Reading a nanobody interface against a VOC domain-containing protein, one design at a time

Target, a VOC domain-containing protein (residues numbered sequentially): MDVEFQPGRNIAMKIPPHEHQNTVRFYRDVLRFTEMPATGGDDTPRFEFGDKVLWLDKVPGLSQAEIWLEVITNDIGEAAEYLKEQDCHRRDEIEPLPEGLKAFWISSPSNIIHLVASSDDT
Starting nanobody (numbered sequentially, not by an antibody scheme): QVQLQESGGGLVQAGGSLRLSCTYSGQTSDIFAMGWFRQAPGKERETVATIIIKSGRTQYADAVKGRFTISRDNAKDTVYLEMNSLKPEDTAVYYCASIVRGSFRFRVGNWGQGTQVTVSS

Here is the predicted structure of the unmutated complex.
């Protein structure tokens, strides 16, 4: 069984509230990147970032900005087992996922959060 | 934004069946899943069933498993809820909703206006 991984399209910058507005202005007005339309019910700013989407999340309680990344796999169960065998740490406590979504959270060795999600759903 | 149009509610005797429909339009590229929710008088709104648009994978509340079926027709941008073996406790306003993928968060994006389902004994 050959579990495979590929990068997902989404990047989330998690930003302390006091830095958020200036960070949005940086991408919108200084770099003049293309801002994408808001999704229904979600006002989080998002920008085209090459073939990725960069989200600028305002996160209360956060002291320093963080980057969260996305990884897509062909087999979510095999991915979970493989990563466990490689001593990769699950981080499912950091944010709830919808019931039924085939996905889980991990921390890279450098402590960067990654969502691991099934290609079947994306 | 996404526009949602529900139909198919009504009055039915216990043991009967109804089919609800929900057509969605507008900015649909961000829709990850569609869901049916219901709210009975004096109760909190609850999830009935969801379907992931791309994969067709479904989830059901325990109270409706085996009786209700959610399905989709991606060519018509429509989701359905087939409700069989209806019981008086299924009486509620049923809502269609889009479920959108934000920044690694999944939340209801838009709600329909709701359609009443009344099951008489």

Every structure and outcome below is computed: each verdict sums up a model's view of the interface, not a lab result.

1. The first design made two replacements in CDR3 of the binder: isoleucine in place of Val100 and valine in place of Gly109. Val100 had only grazed the target's Thr39, and Gly109 had only light contact with the target's Gly40 and Gly41. The design ranked worse than the start, which remained the running best. The model found no dependable placement for it, so no new contacts can be read. Valine is bulkier than glycine and leaves the backbone less free, which may have mattered, but the two changes were not separated.

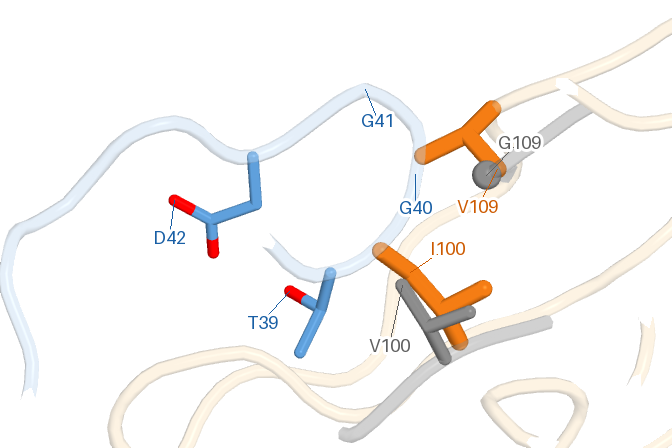
Valine in place of Gly109 and isoleucine in place of Val100, near target residues Thr39, Gly40, Gly41 and Asp42; old side chains are gray, new ones orange and the target's residues blue. Each close-up shows one of several predicted models, with close polar atoms joined by dashes; the discussion ignores those that don't recur across predictions.

2. Next came two CDR2 replacements: asparagine in place of Ser55 and tryptophan in place of Arg57. Ser55 had hydrogen-bonded to the target's Asp121. Arg57 had formed a salt bridge with that same aspartate, hydrogen-bonded to the backbone of Gly100, and packed on Lys102 despite the like charge. The pair was a far poorer predicted binder, and the start was kept. Its binding arrangement was too uncertain to interpret. A likely factor is that tryptophan has no positive charge to pair with Asp121.

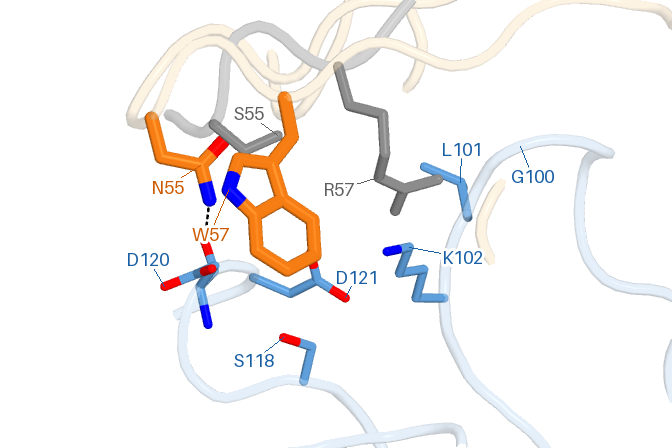
Tryptophan in place of Arg57 and asparagine in place of Ser55, with target residues Gly100, Lys102, Asp120 and Asp121 among those drawn.

3. This design combined arginine in place of Ile52, isoleucine in place of Lys54 (both CDR2) and isoleucine in place of Val100 (CDR3). Ile52 had packed on the target's Asp121. Lys54 had packed on Thr122 and hydrogen-bonded to its backbone, while Val100 had touched Thr39 lightly. The result was a large predicted loss, so the start still stood, and no reliable contacts emerged. Isoleucine's side chain cannot form the hydrogen bond that Lys54 made, a plausible part of the cost.

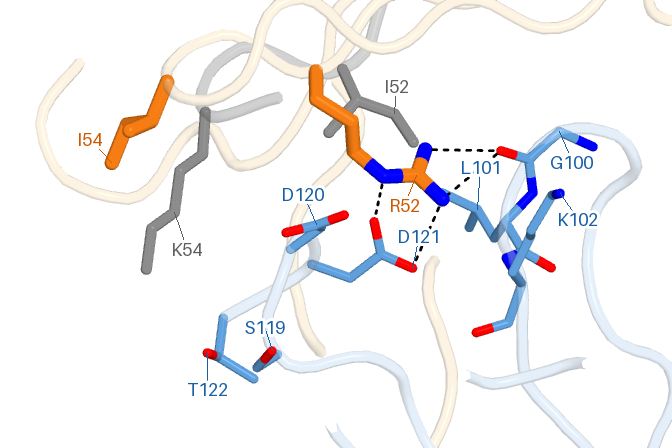
Arginine in place of Ile52 and isoleucine in place of Lys54, with target residues Asp120, Asp121 and Thr122 among those drawn.

4. Here tyrosine went in place of Asp30 in CDR1, and glutamate in place of Gln59 in CDR2. Asp30 had packed on the target's Thr39 and held a salt bridge with Arg46; Gln59 had packed on Gly100. The design underperformed the running best in silico by a wide margin and was set aside. The model gave no trustworthy view of the new side chains. Tyrosine lacks the negative charge that had paired with Arg46, which probably hurt, though the glutamate may have contributed.

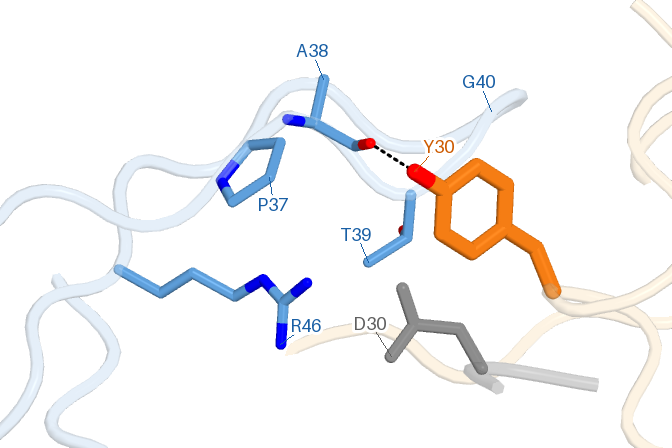
Tyrosine in place of Asp30, with target residues Thr39, Gly40 and Arg46 among those drawn.

5. Two CDR3 positions changed: histidine in place of Phe106 and lysine in place of Gly109. Phe106 had packed on the target's Pro98 and Leu101, and Gly109 had made slight contact with Gly40 and Gly41. Together they were predicted to be harmful, and the start carried on as the running best. The new contacts could not be resolved. Histidine is aromatic too, but more polar than phenylalanine, so it may suit a proline and a leucine less well.

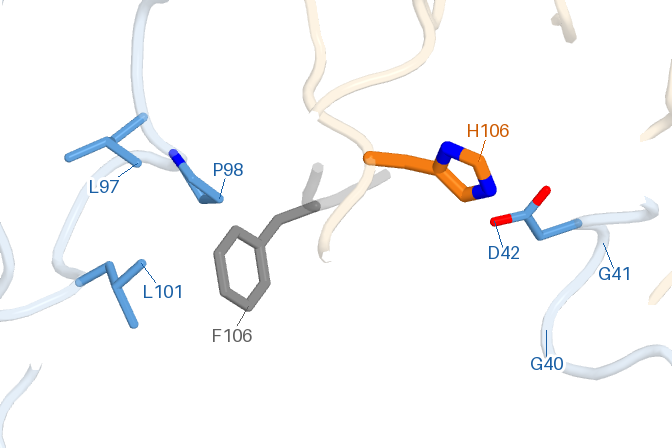
Histidine in place of Phe106 and lysine in place of Gly109, with target residues Gly40, Gly41, Pro98 and Leu101 among those drawn.

6. Three replacements came together: methionine in place of Phe32 (CDR1), valine in place of Phe104 and threonine in place of Gly109 (both CDR3). Phe32 had packed on the target's Leu101 and Asp121. Phe104 had sat among Asn10, Ala12, Trp68, Glu70, Trp105 and Leu115, and Gly109 had lightly met Gly40 and Gly41. This design ranked far worse and was not carried forward; its position on the target was unclear. Valine is much smaller than phenylalanine and would probably leave that site underfilled.

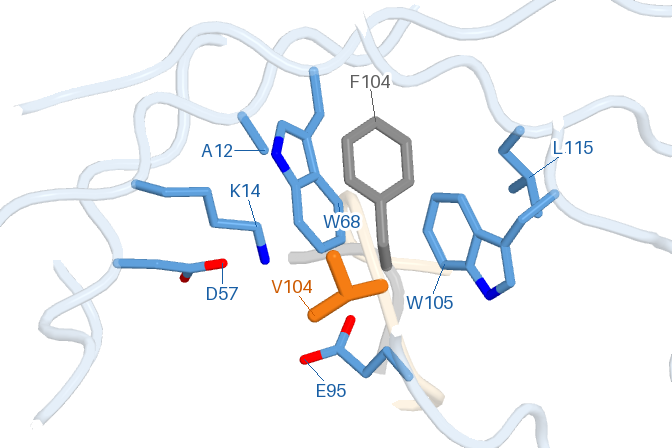
Valine in place of Phe104, with target residues Ala12, Trp68, Trp105 and Leu115 among those drawn.

7. Asparagine in place of Asp30, phenylalanine in place of Ile52 and isoleucine in place of Val100 touched all three CDRs. The old residues had, in turn, packed on the target's Thr39 and bridged to Arg46, packed on Asp121, and brushed Thr39. The outcome was a predicted loss, leaving the start in place, again without a pose to rely on. Asparagine is close to aspartate in size but uncharged, so losing the salt bridge with Arg46 is a reasonable suspect, not an isolated cause.

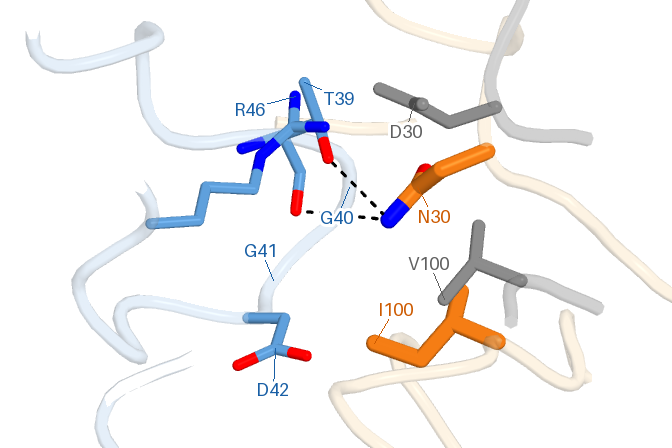
Asparagine in place of Asp30 and isoleucine in place of Val100, with target residues Thr39, Gly40 and Arg46 among those drawn.

8. This design placed leucine in place of Phe32 (CDR1) and lysine in place of Arg105 (CDR3). Phe32 had packed on the target's Leu101 and Asp121; Arg105 had packed on Glu95 and hydrogen-bonded to Thr44. It outperformed the start in silico and became the running best. Leu32 still packed on Leu101, and Lys105 still packed on Glu95, though the bond to Thr44 was gone. Elsewhere, Lys54 now packed on Asp120 and Asp121, and Arg101 on Asn10. Both replacements kept the broad character of the old side chain, which may explain why they were tolerated; what produced the gain is less clear.

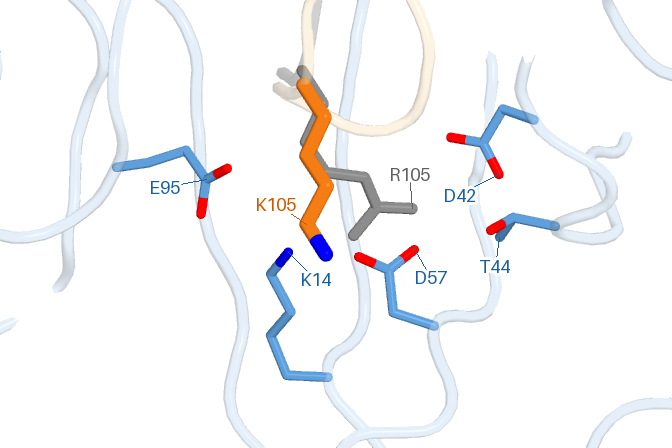
Lysine in place of Arg105, with target residues Thr44, Asp57 and Glu95 among those drawn.

9. Three CDR3 replacements followed: glutamate in place of Val100, lysine in place of Gly102 and alanine in place of Gly109. All three old residues had only light contact with the target: Val100 with Thr39 and Gly41, Gly102 with Thr39, Asp42 and Trp55, and Gly109 with Gly40 and Gly41. The design was a far better predicted binder and took over as the running best. Lys102 now packed on Asp42 and Thr44, Glu100 only skimmed Gly40, and Ala109 had no steady contact. Ser103 lost a hydrogen bond from its backbone to Asp42, and Phe106 its packing on Leu101. Lysine's positive charge near Asp42 is the clearest likely benefit, but the three changes were never separated.

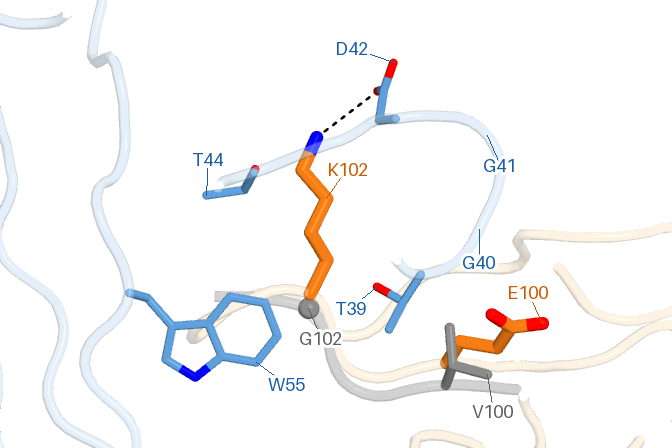
Lysine in place of Gly102 and glutamate in place of Val100, with target residues Gly40, Asp42, Thr44 and Trp55 among those drawn.

10. Glycine in place of Ser103 and serine in place of Arg107 were the next CDR3 changes. Ser103 had packed on the target's Trp55 and hydrogen-bonded to Asp57; Arg107 had formed a salt bridge with Glu95. The design ranked worse than the running best, which was retained. Gly103 only grazed Asn10 and Trp55, and Ser107 reached nothing steadily. Asp30 also exchanged its salt bridge with Arg46 for a hydrogen bond to Thr39, and Lys105 no longer packed on Glu95. Neither new residue can replace the polar or charged side chain it displaced, a likely reason for the loss.

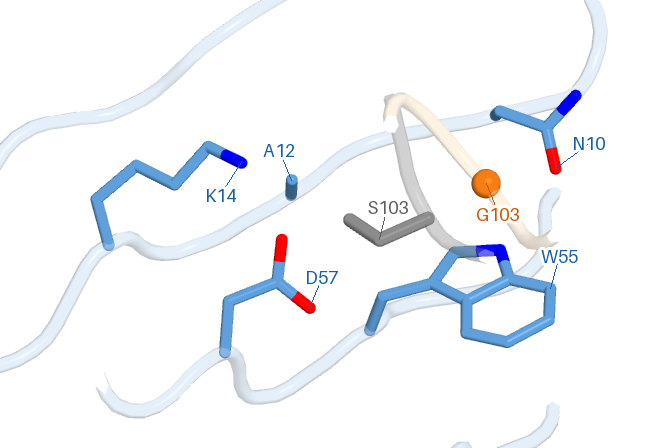
Glycine in place of Ser103, with target residues Asn10, Trp55 and Asp57 among those drawn.

11. Tyrosine in place of Ser55 (CDR2) was paired with isoleucine in place of Lys102 (CDR3). Ser55 had packed on the target's Asp120 and hydrogen-bonded to Asp121, while Lys102 had packed on Asp42 and Thr44. The pair was predicted to be very harmful, and the running best was unchanged. No new contacts could be assigned. Isoleucine has no charge to offer Asp42, and tyrosine is far larger than serine; either could have contributed.

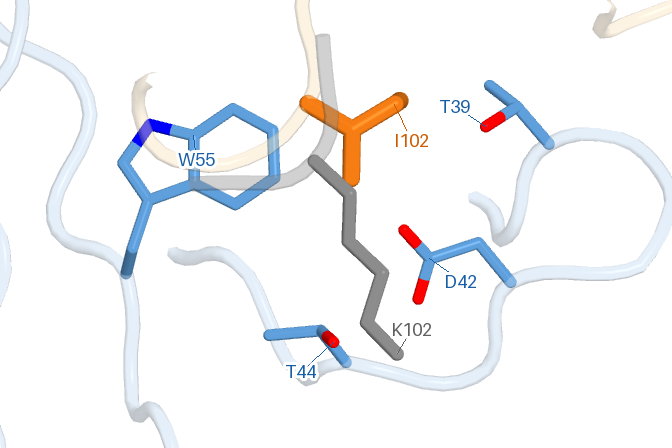
Isoleucine in place of Lys102, near target residues Thr39, Asp42, Thr44 and Trp55.

12. This design put lysine in place of Arg57 (CDR2) and asparagine in place of Phe106 (CDR3). Arg57 had its salt bridge with the target's Asp121, its hydrogen bond to the backbone of Gly100 and its packing on Lys102. Phe106 had packed on Leu97, Pro98 and Leu115. A large predicted loss followed, and the design was dropped with its contacts unresolved. Lysine preserved the positive charge, so the small, polar asparagine on a greasy patch may be the heavier cost, though this was not tested separately.

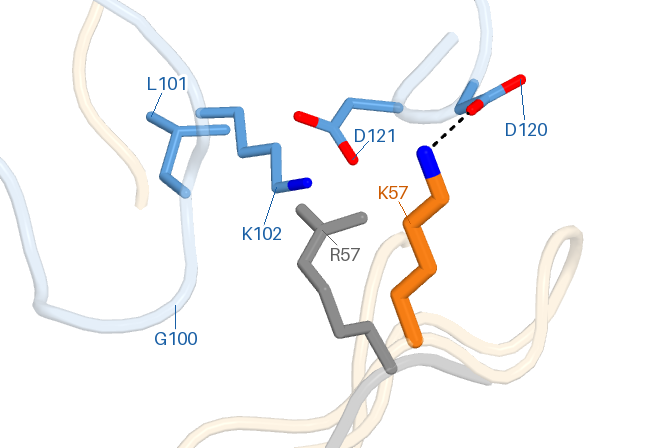
Lysine in place of Arg57, with target residues Gly100, Lys102 and Asp121 among those drawn.

13. Tyrosine in place of Leu32 (CDR1) and proline in place of Ile52 (CDR2) were tried together. Leu32 had packed on the target's Leu101, and Ile52 on Asp121. In silico the design fell far short of the running best, which stayed put. The model offered no settled arrangement. Proline restricts the backbone and could have disturbed CDR2, but the contacts do not show whether it did.

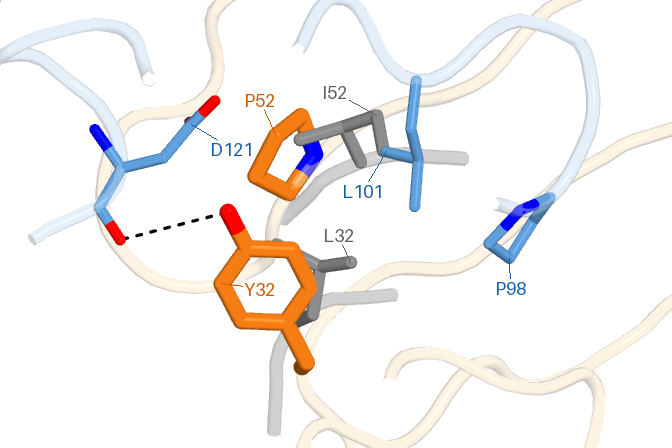
Tyrosine in place of Leu32 and proline in place of Ile52, near target residues Pro98, Leu101 and Asp121.

14. Two CDR3 replacements came next: methionine in place of Ile99 and valine in place of Phe104. Ile99 had barely met the target's Pro98. Phe104 had been deeply engaged, packing on Asn10, Ile11, Ala12, Trp68, Leu69, Glu70, Trp105 and Leu115. The design was a much poorer predicted binder and was not kept; where its side chains would sit remained uncertain. As before at this position, valine is probably too small to replace phenylalanine's broad packing.

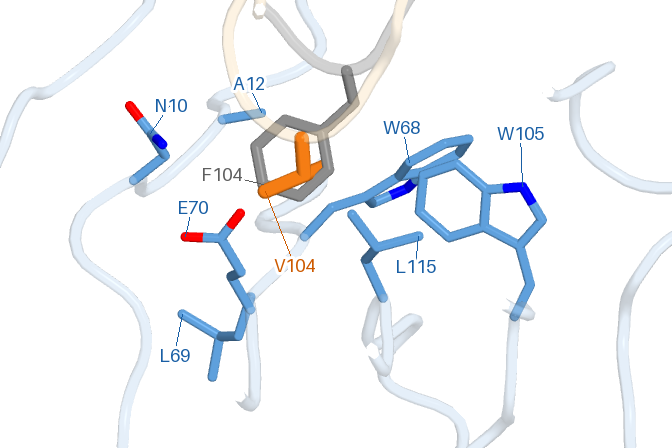
Valine in place of Phe104, with target residues Ala12, Trp68, Trp105 and Leu115 among those drawn.

15. Aspartate in place of Arg57 (CDR2) joined lysine in place of Phe106 (CDR3). Arg57 had bridged to the target's Asp121, bonded to the backbone of Gly100 and packed on Lys102; Phe106 had packed on Leu97, Pro98 and Leu115. This ranked far worse, so the running best held. No interpretable contacts came with it. Aspartate reverses the charge facing Asp121, so repulsion likely replaced attraction, while lysine put a charge where an aromatic ring had been.

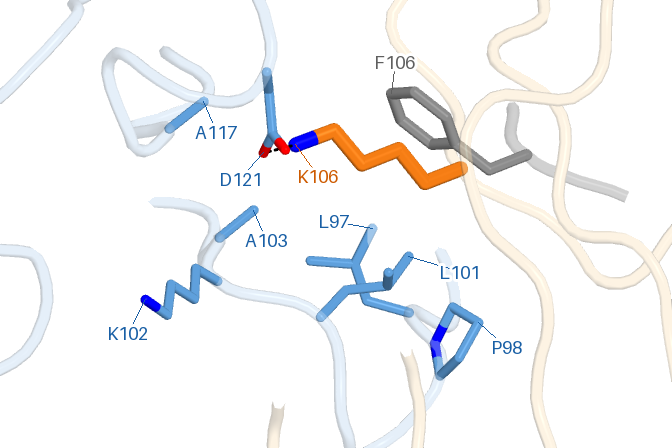
Lysine in place of Phe106, with target residues Leu97, Pro98 and Leu101 among those drawn.

16. Tryptophan in place of Leu32 (CDR1), glutamine in place of Lys54 and tyrosine in place of Gln59 (both CDR2) made up this design. Leu32 had packed on the target's Leu101 and Gln59 on Gly100. Lys54 had packed on Asp120, Asp121 and Thr122 and hydrogen-bonded to the backbone of Ser119. The change was a large predicted loss, and the running best was kept. The binder shifted on the target. Trp32 still packed on Leu101, but Gln54 held nothing steadily and Tyr59 only skimmed Gly100, Ser118 and Asp120. Asp30 lost its salt bridge with Arg46, and Ser55 its bond to Asp121. Glutamine's lack of charge beside two aspartates may have helped loosen this edge.

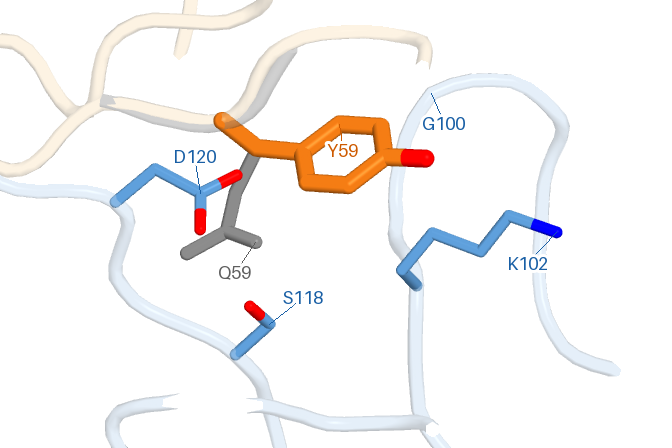
Tyrosine in place of Gln59, with the old binder laid onto the new pose, near target residues Gly100, Lys102, Ser118 and Asp120.

17. Neighbouring CDR2 positions changed here: arginine in place of Lys54 and histidine in place of Ser55. Lys54 had packed on the target's Asp120, Asp121 and Thr122 and bonded to the backbone of Ser119; Ser55 had packed on Asp120 and bonded to Asp121. The design was predicted to be strongly harmful and was discarded, with no clear new contacts. Arginine keeps the positive charge, so charge loss at 54 cannot be the explanation; histidine's greater size at 55 is one possibility.

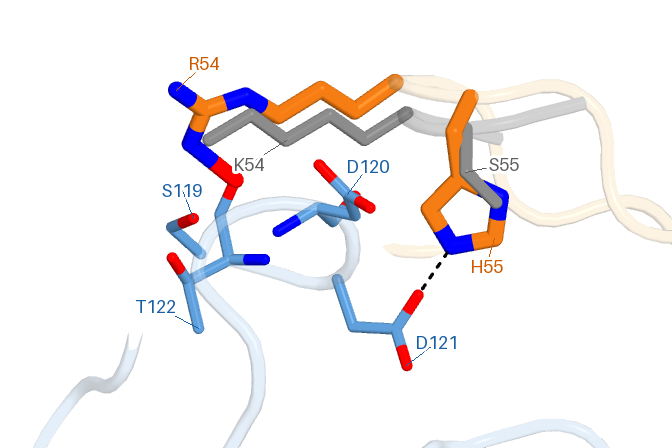
Arginine in place of Lys54 and histidine in place of Ser55, near target residues Ser119, Asp120, Asp121 and Thr122.

18. Leucine in place of Asp30 (CDR1), tyrosine in place of Arg57 (CDR2) and histidine in place of Arg107 (CDR3) were combined. Each old residue had held a salt bridge with the target: Asp30 with Arg46, Arg57 with Asp121 and Arg107 with Glu95. The design ranked far below the running best, which again survived. Its pose was not dependable. Leucine and tyrosine are uncharged and histidine is at most weakly charged near neutral pH, so weakened charge pairing is the likely common thread.

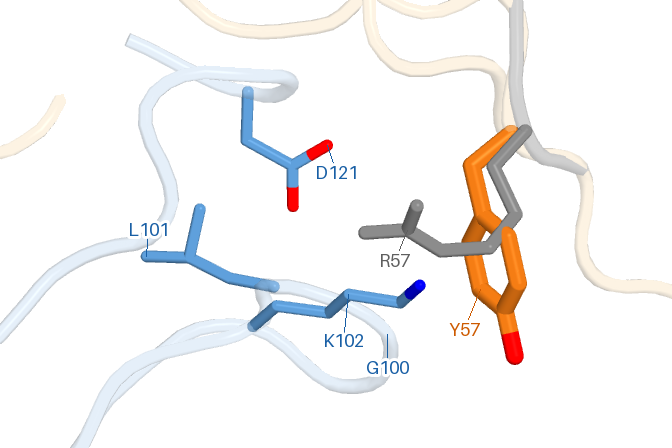
Tyrosine in place of Arg57, with the variant laid onto the earlier design's pose, near target residues Gly100, Leu101, Lys102 and Asp121.

The overall best was the ninth design, predicted to be a far better binder than the start. It carries Leu32, Glu100, Lys102, Lys105 and Ala109.

Final nanobody: QVQLQESGGGLVQAGGSLRLSCTYSGQTSDILAMGWFRQAPGKERETVATIIIKSGRTQYADAVKGRFTISRDNAKDTVYLEMNSLKPEDTAVYYCASIERKSFKFRVANWGQGTQVTVSS

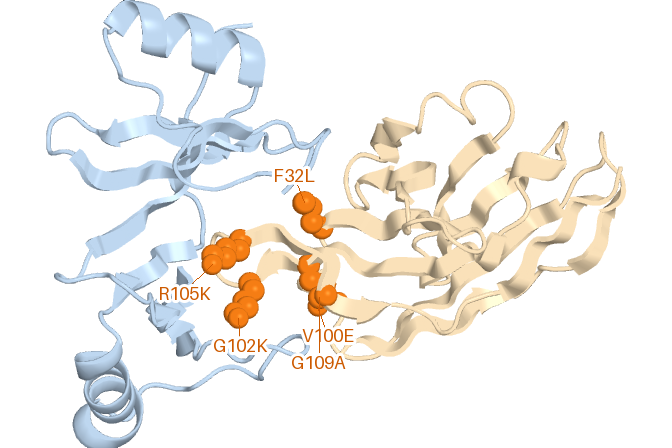
The whole final complex, with the target pale blue, the binder pale orange and the side chains that differ from the start shown as orange spheres.

What this target wants from a binder, as far as these predictions go, is charge matched around a greasy centre. Every replacement was tested in company, so these lessons describe patterns, not proven single causes.

The predictions favor phenylalanine at binder position 104, buried among the target's Trp68, Trp105, Leu115 and their neighbours; valine there went with large losses both times. They also favor phenylalanine at 106, against Leu97, Pro98 and Leu115, over histidine, asparagine or lysine.

Around that centre, keep aspartate at 30 for Arg46, and arginine at 57 for Asp121 and the backbone of Gly100; even lysine at 57 appeared only in a losing design. Keep arginine at 107 for Glu95, and small, polar serine at 55 and 103. Lysine is favored at 54, beside Asp120 and Asp121, and at 102, near Asp42. Lysine also served at 105, beside Glu95. At 32, leucine belonged to an improved design, while methionine, tyrosine and tryptophan did not.

Avoid removing or reversing charges that already have partners, shrinking the central aromatic, or enlarging Ser55. At 109, alanine was accepted in the best design, whereas valine, threonine and lysine appeared only in losing ones. Why glutamate at 100 fared well remains open, since it hardly touched the target.